The binder covered a largely helical surface of a phage tail assembly chaperone from Lactobacillales. One stretch offered methionine, isoleucine, leucine and valine side chains edged by acidic residues, while another, nearer the C-terminus, was rich in glutamines and charged groups. All structures and binding outcomes described here came from computational prediction, and none was measured.

Target sequence: MTIKINTKLLGIKGPIEIKPTVGLTEEATNIMIEMLESEVQSDNYSKDKDIDEENLSEEERQKIEQDNLKKMLEEAKKSQATLNHMLDFIGTTLKLTEAQFKKVKNTISENELGQYIAYLVQRIQGMSEEQIKLNQEVEIKKRKEQDSKK

Starting minibinder, 88 residues: SRRRQRVHLFRLLMLALQAVRLARRNAGSGGRARFERAKEMFRELIGFLRQFQRTGEIAPELFDLIEEWQRVFSDYRDEFRVQLRALQ

The binder's first helix ran across both stretches, with Phe10 in a mostly nonpolar patch and Arg21 and Arg24 beside target Glu39. Its second helix lay along the target from Thr29 to Val40, and a loop and the fourth helix met target Lys142. Each step mutated the incumbent, meaning the best binder design so far, and was judged against it.

The first step, Gln18Val in the first helix, gave a better predicted binder and became the incumbent. Glutamine had hydrogen-bonded to the backbone of target Asn135 and rested against target Glu139, and valine kept only the latter contact. A compact side chain may have fitted well enough here to make the hydrogen bond dispensable.

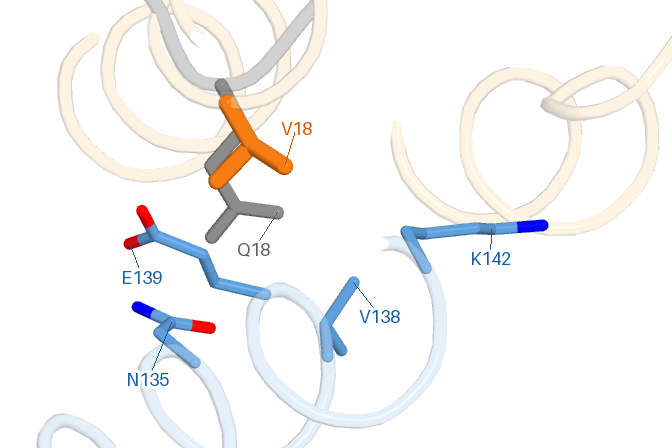
Gln18Val, with the old side chain in gray, the new one in orange, and target Asn135, Val138, Glu139 and Lys142 in blue. Dashes in these pictures mark polar contacts in a single prediction; the text follows the consensus of the predictions, so the two can differ.

Arg6Glu, near the beginning of that helix, scored far below the incumbent. Arginine had lain against target Thr25 and Gln125 and hydrogen-bonded to the latter, whereas glutamate only grazed target Thr29. In this background, the mutation apparently removed an anchor without supplying another.

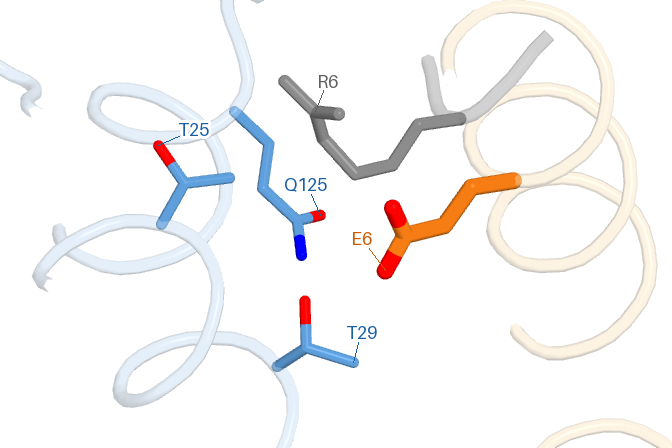
Arg6Glu beside target Thr25, Thr29 and Gln125.

Phe10Asp produced a much poorer predicted binder. The ring had sat among target Thr29, Met32, Val121 and Gln125. Aspartate reached only Met32 and Gln125, and its new hydrogen bond to Gln125 probably could not repay the cost of putting a small, charged group in largely nonpolar surroundings.

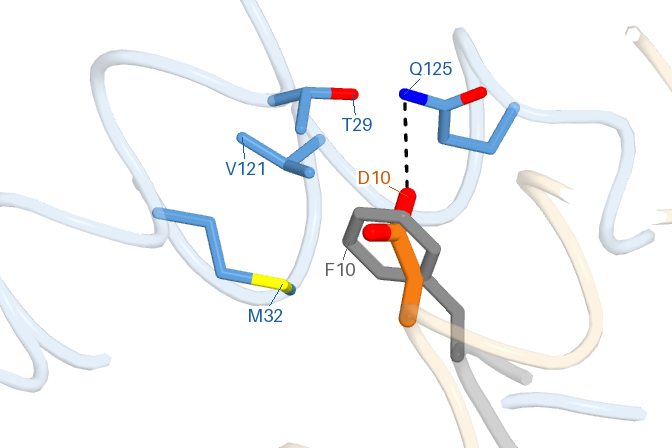
Phe10Asp among target Thr29, Met32, Val121 and Gln125.

With Leu22Arg, farther along the first helix, the design fell far below the incumbent. Leucine had leaned on target Lys142 and Arg143, with a backbone hydrogen bond to Gln146. Arginine engaged only Gln146, and binder Arg25 lost its salt bridge to target Asp147. An added positive charge was plausibly unwelcome beside two basic target residues.

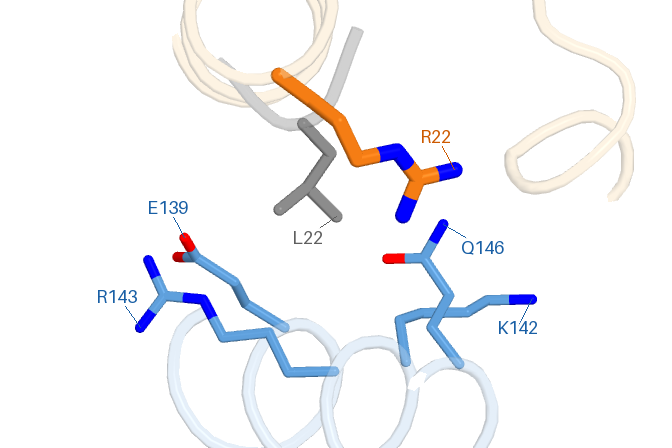
Leu22Arg with target Glu139, Lys142, Arg143 and Gln146.

The next step combined Val7Gln in the first helix with Leu49Val in the second, and scored below the incumbent. Binder Val7 had rested on target Gly126, and binder Leu49 on target Thr29 and Ile33, but both replacements made only glancing contact. Binder Arg6 also let go of target Gln125. Looser packing was a likely cause, though neither mutation could be blamed individually.

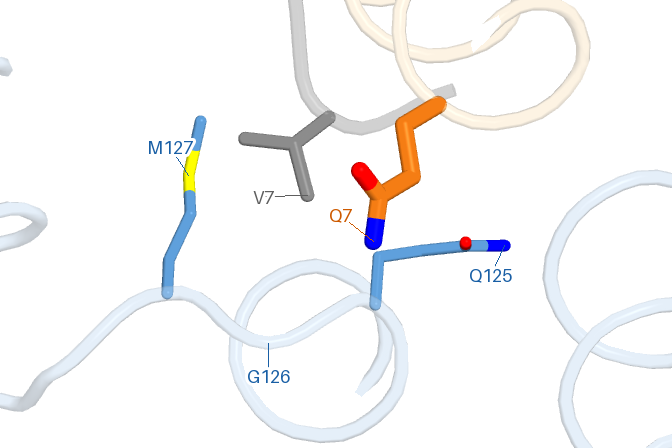
Val7Gln near target Gln125, Gly126 and Met127.

Arg21Lys scored about level with the incumbent and was not kept. Arginine had lain against target Glu39 and formed a salt bridge with it, while lysine paired with target Glu139 instead. With two acidic partners within reach, one ion pair seemed to substitute for the other.

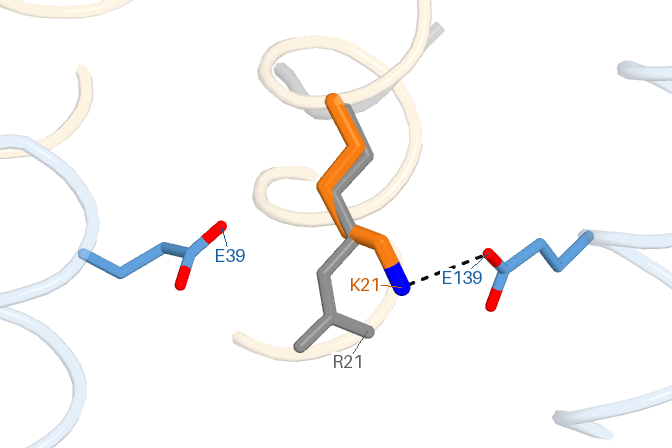
Arg21Lys with target Glu39 and Glu139.

Val18Leu made the design a far poorer predicted binder. Leucine still touched target Glu139, but binder Leu22 shifted from target Lys142 and Arg143 toward Gln146, and binder Val7 left target Gly126. Taken with the earlier glutamine, this suggested that a side chain longer than valine disturbed the seating of the helix.

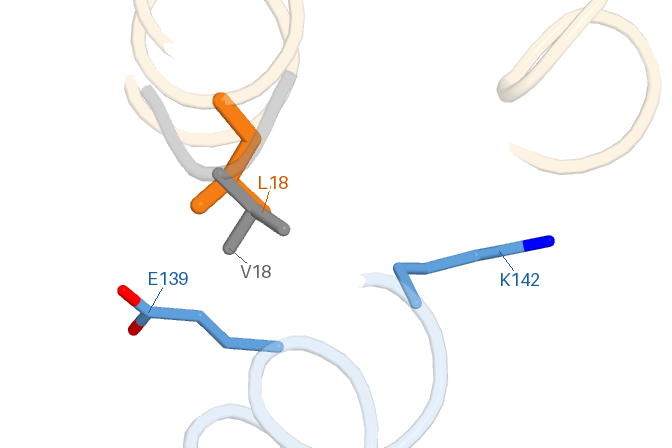
Val18Leu beside target Glu139 and Lys142.

Leu49Ile scored far below the incumbent. Where leucine had met both target Thr29 and Ile33, isoleucine merely brushed Thr29, and binder Arg6 and Val7 lost their respective contacts with target Gln125 and Gly126. The two side chains are equal in size, so branching close to the backbone may have suited this arrangement of the helices poorly.

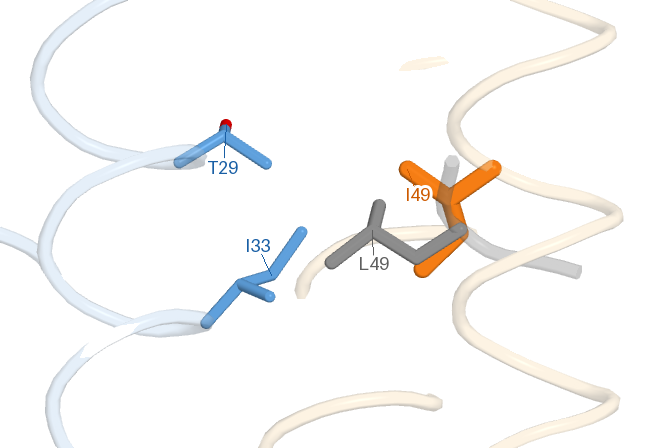
Leu49Ile with target Thr29 and Ile33.

Phe10Met yielded a poorer predicted binder. Methionine retained target Met32 and Gln125 and added Gln122, but gave up Thr29 and Val121. The penalty was smaller than for aspartate, consistent with a site that favored nonpolar character and was filled better by a broad ring than by a flexible chain.

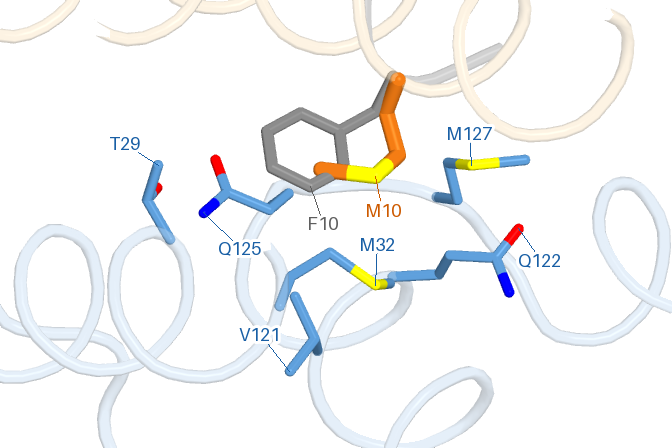
Phe10Met among target Thr29, Met32, Val121, Gln122, Gln125 and Met127.

In the binder's loop, Asp75Ser scored below the incumbent. Both residues hydrogen-bonded to target Lys142 through their own backbone, so the direct contact did not explain the drop. Removing a negative charge near a lysine-rich part of the target may have contributed.

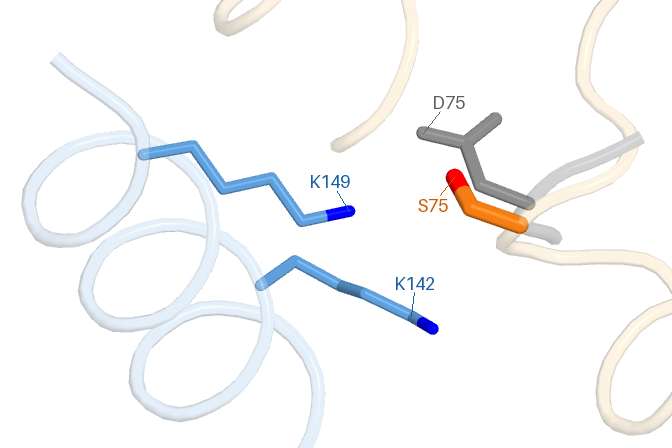
Asp75Ser near target Lys142 and Lys149.

Ile46Tyr, in the second helix, was a much poorer predicted binder. Isoleucine had nestled against target Leu36 and Glu37, whereas tyrosine lay on Ile33. Binder Arg50 lost its salt bridge to target Glu37, and binder Arg43 its hydrogen bond to the backbone of target Val40. The ring was probably too bulky for this spot.

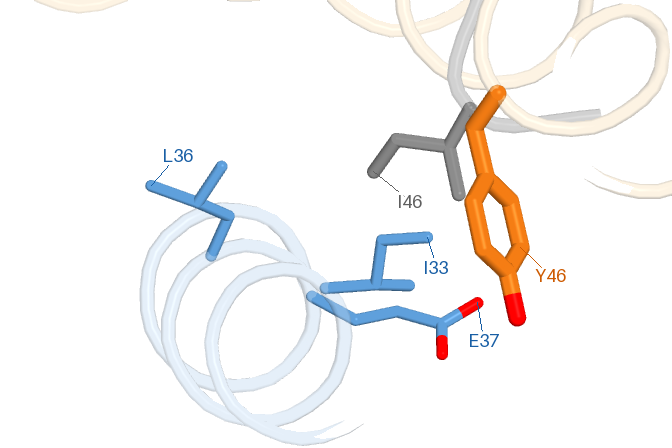
Ile46Tyr with target Ile33, Leu36 and Glu37.

Asp75Glu landed far below the incumbent. The charge and the backbone hydrogen bond to target Lys142 both survived, but binder Leu22 lost its contacts with target Lys142 and Arg143. Charge alone therefore could not account for the preference at position 75, and aspartate's short reach may also have mattered to the placement of the loop.

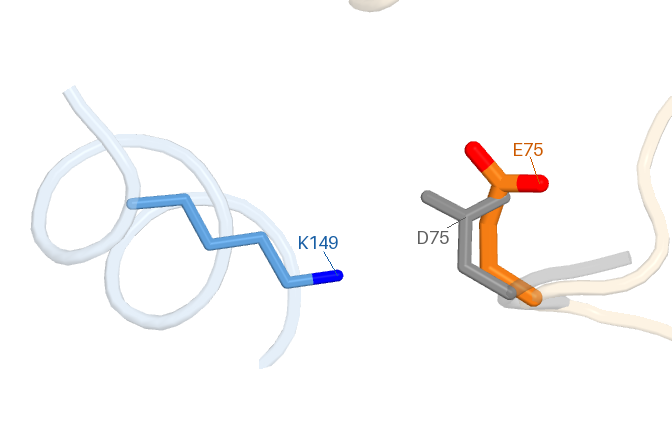
Asp75Glu near target Lys149.

At the neighboring loop position, Tyr76Glu gave a poorer predicted binder. Glutamate stayed against target Lys142, as tyrosine had, and added a salt bridge, but binder Asp75 lost its backbone hydrogen bond to that lysine. The new ion pair was perhaps worth less than the ring and the hydrogen bond together.

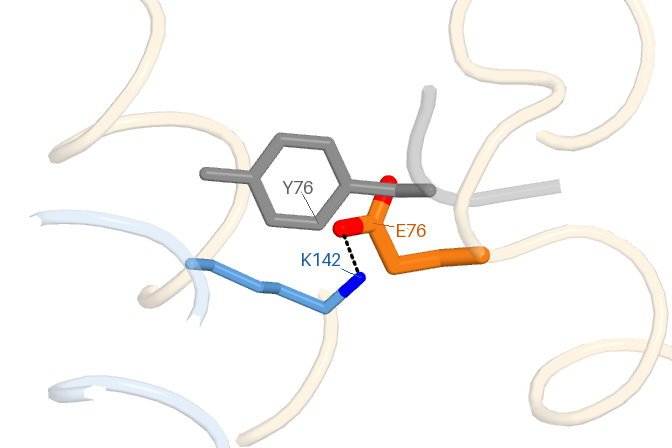
Tyr76Glu beside target Lys142.

Val7Met and Val18Met, made together, scored far below the incumbent. Binder Met7 skimmed target Gln125, Gly126 and Met127 without settling on Gly126 as valine had. Binder Met18 kept the contact with target Glu139, while binder Phe10 lost target Thr29. The result fitted a preference for short side chains at both positions, without separating their effects.

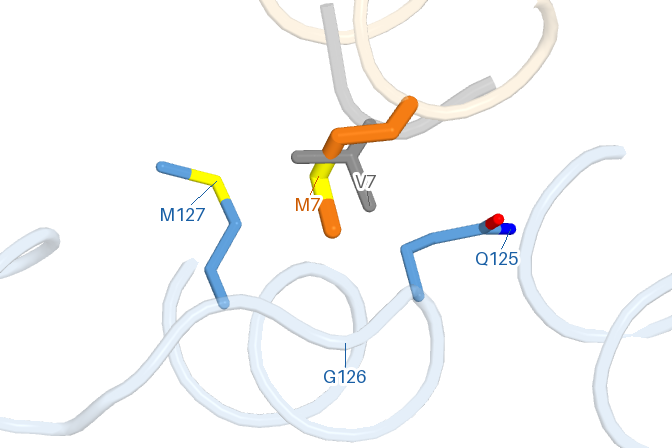
Val7Met near target Gln125, Gly126 and Met127.

Phe42Gly, in the second helix, scored above the incumbent and replaced it. Phenylalanine had pressed against target Leu36 and Val40, which glycine hardly reached. Contacts along the first helix changed too: binder Leu13 gained target Met32 and Ile33, binder Phe10 gained target Gln122, and binder Arg6 lost its hold on target Thr25 and Gln125. Glycine usually costs both packing and helix stability, but removing the ring may have let the binder settle more favorably on the nonpolar stretch.

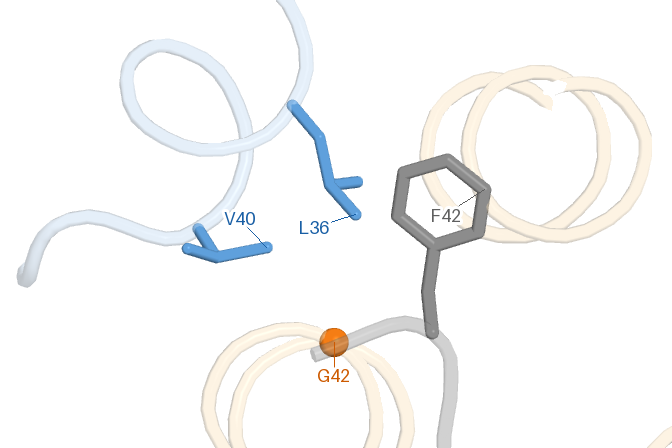
Phe42Gly with target Leu36 and Val40.

On the design now carrying Val18 and Gly42, Arg50Glu left the prediction essentially unchanged and was not adopted. A salt bridge from the second helix to target Glu37 gave way to two negative charges lying close together. The contacts did not explain this tolerance, although water can screen charges at the rim of an interface.

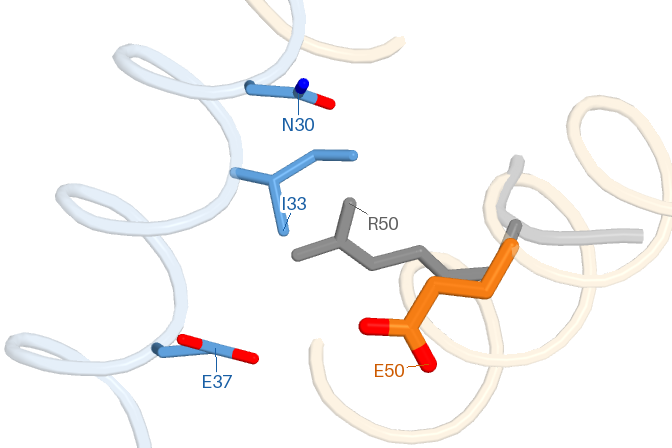
Arg50Glu near target Asn30, Ile33 and Glu37.

Glu36Lys in the second helix and Glu79Asp in the fourth together scored on a par with the incumbent, which stayed. Binder Glu36 had sat near the like-charged target Asp43, and lysine found no lasting partner. Binder Asp79 preserved the salt bridge to target Lys142. Any relief of repulsion was apparently small or offset by other changes.

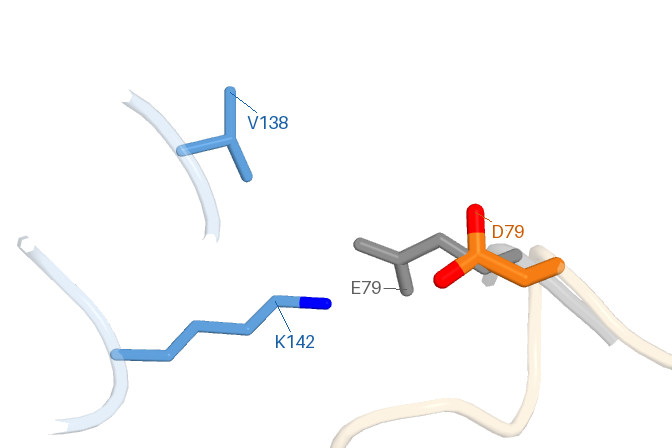
Glu79Asp beside target Val138 and Lys142.

Pairing Arg6Glu with Leu49Val produced a better predicted binder, and both mutations were carried forward. By now binder Arg6 only brushed target Thr25. Glutamate lay against that threonine and hydrogen-bonded both to it and to the backbone of target Glu26. Binder Val49 traded leucine's packing on target Ile33 for light contact with Thr29 and Ile33. Both mutations had appeared in poorer designs before Phe42Gly, when Arg6 still had a hold on target Gln125 to lose. The changed background might explain the reversal, but this step isolated neither mutation.

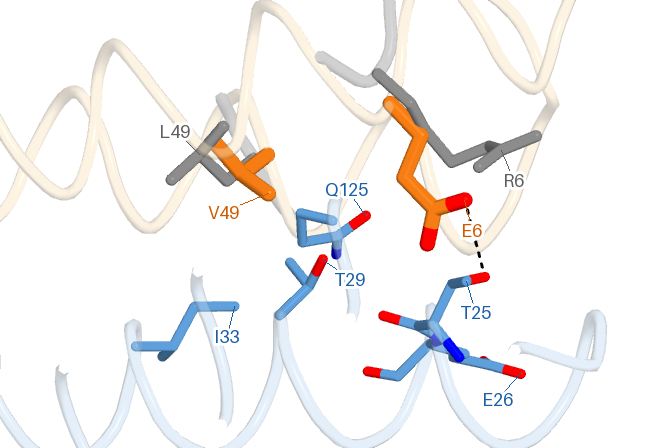
Arg6Glu and Leu49Val with target Thr25, Glu26, Thr29, Ile33 and Gln125.

Arg32Gly, in the second helix, scored about the same as the incumbent and was set aside. Arginine had made only marginal contact with target Lys47, and glycine had no consistent partner, so there was probably little at the interface to lose.

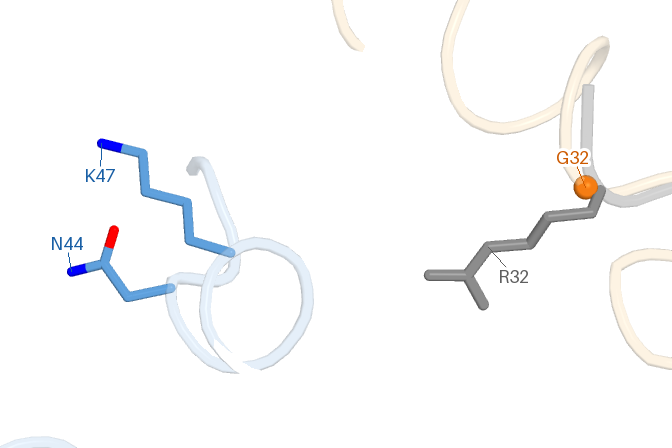
Arg32Gly near target Asn44 and Lys47.

The best design overall carried Arg6Glu, Gln18Val, Phe42Gly and Leu49Val. It was a far better predicted binder than the starting design, and its interface was modelled with confidence.

Final sequence: SRRRQEVHLFRLLMLALVAVRLARRNAGSGGRARFERAKEMGRELIGFVRQFQRTGEIAPELFDLIEEWQRVFSDYRDEFRVQLRALQ

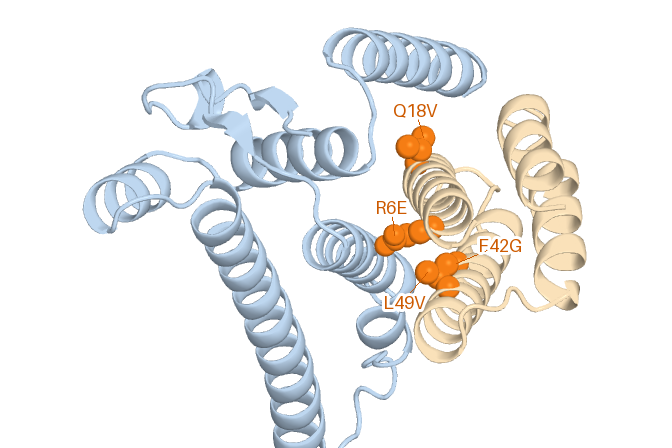
The final complex, with the target in pale blue, the binder in pale orange, and the side chains that differ from the start as orange spheres.

The predictions favored a binder whose first helix carried most of the interface. They preferred an aromatic ring at position 10 against target Met32 and Val121, a compact valine at 18 against target Glu139, and leucine over arginine at 22 beside target Arg143. Binder Leu13, Met14 and Leu17 added nonpolar packing, and binder Arg24 and Arg25 paired with target Glu39 and Asp147 respectively, though none of these was varied. In the binder's second helix, the predictions favored isoleucine at 46 and glycine at 42 over aromatic rings, and in its loop they favored Asp75 and Tyr76 beside target Lys142. Binder Glu6 and Val49 were supported only as a pair, with Gly42 present.

The changes to avoid, on these predictions, were aspartate at binder position 10, positive charge at 22, longer side chains at 18 and possibly 7, and extra bulk at 46. Even the conservative Leu49Ile and Asp75Glu were costly where tried, whereas the mutations of charged residues at 21, 32, 36, 50 and 79 made little difference. Overall, predicted binding to this surface seemed to depend more on side chains that let the helices sit well than on additional salt bridges.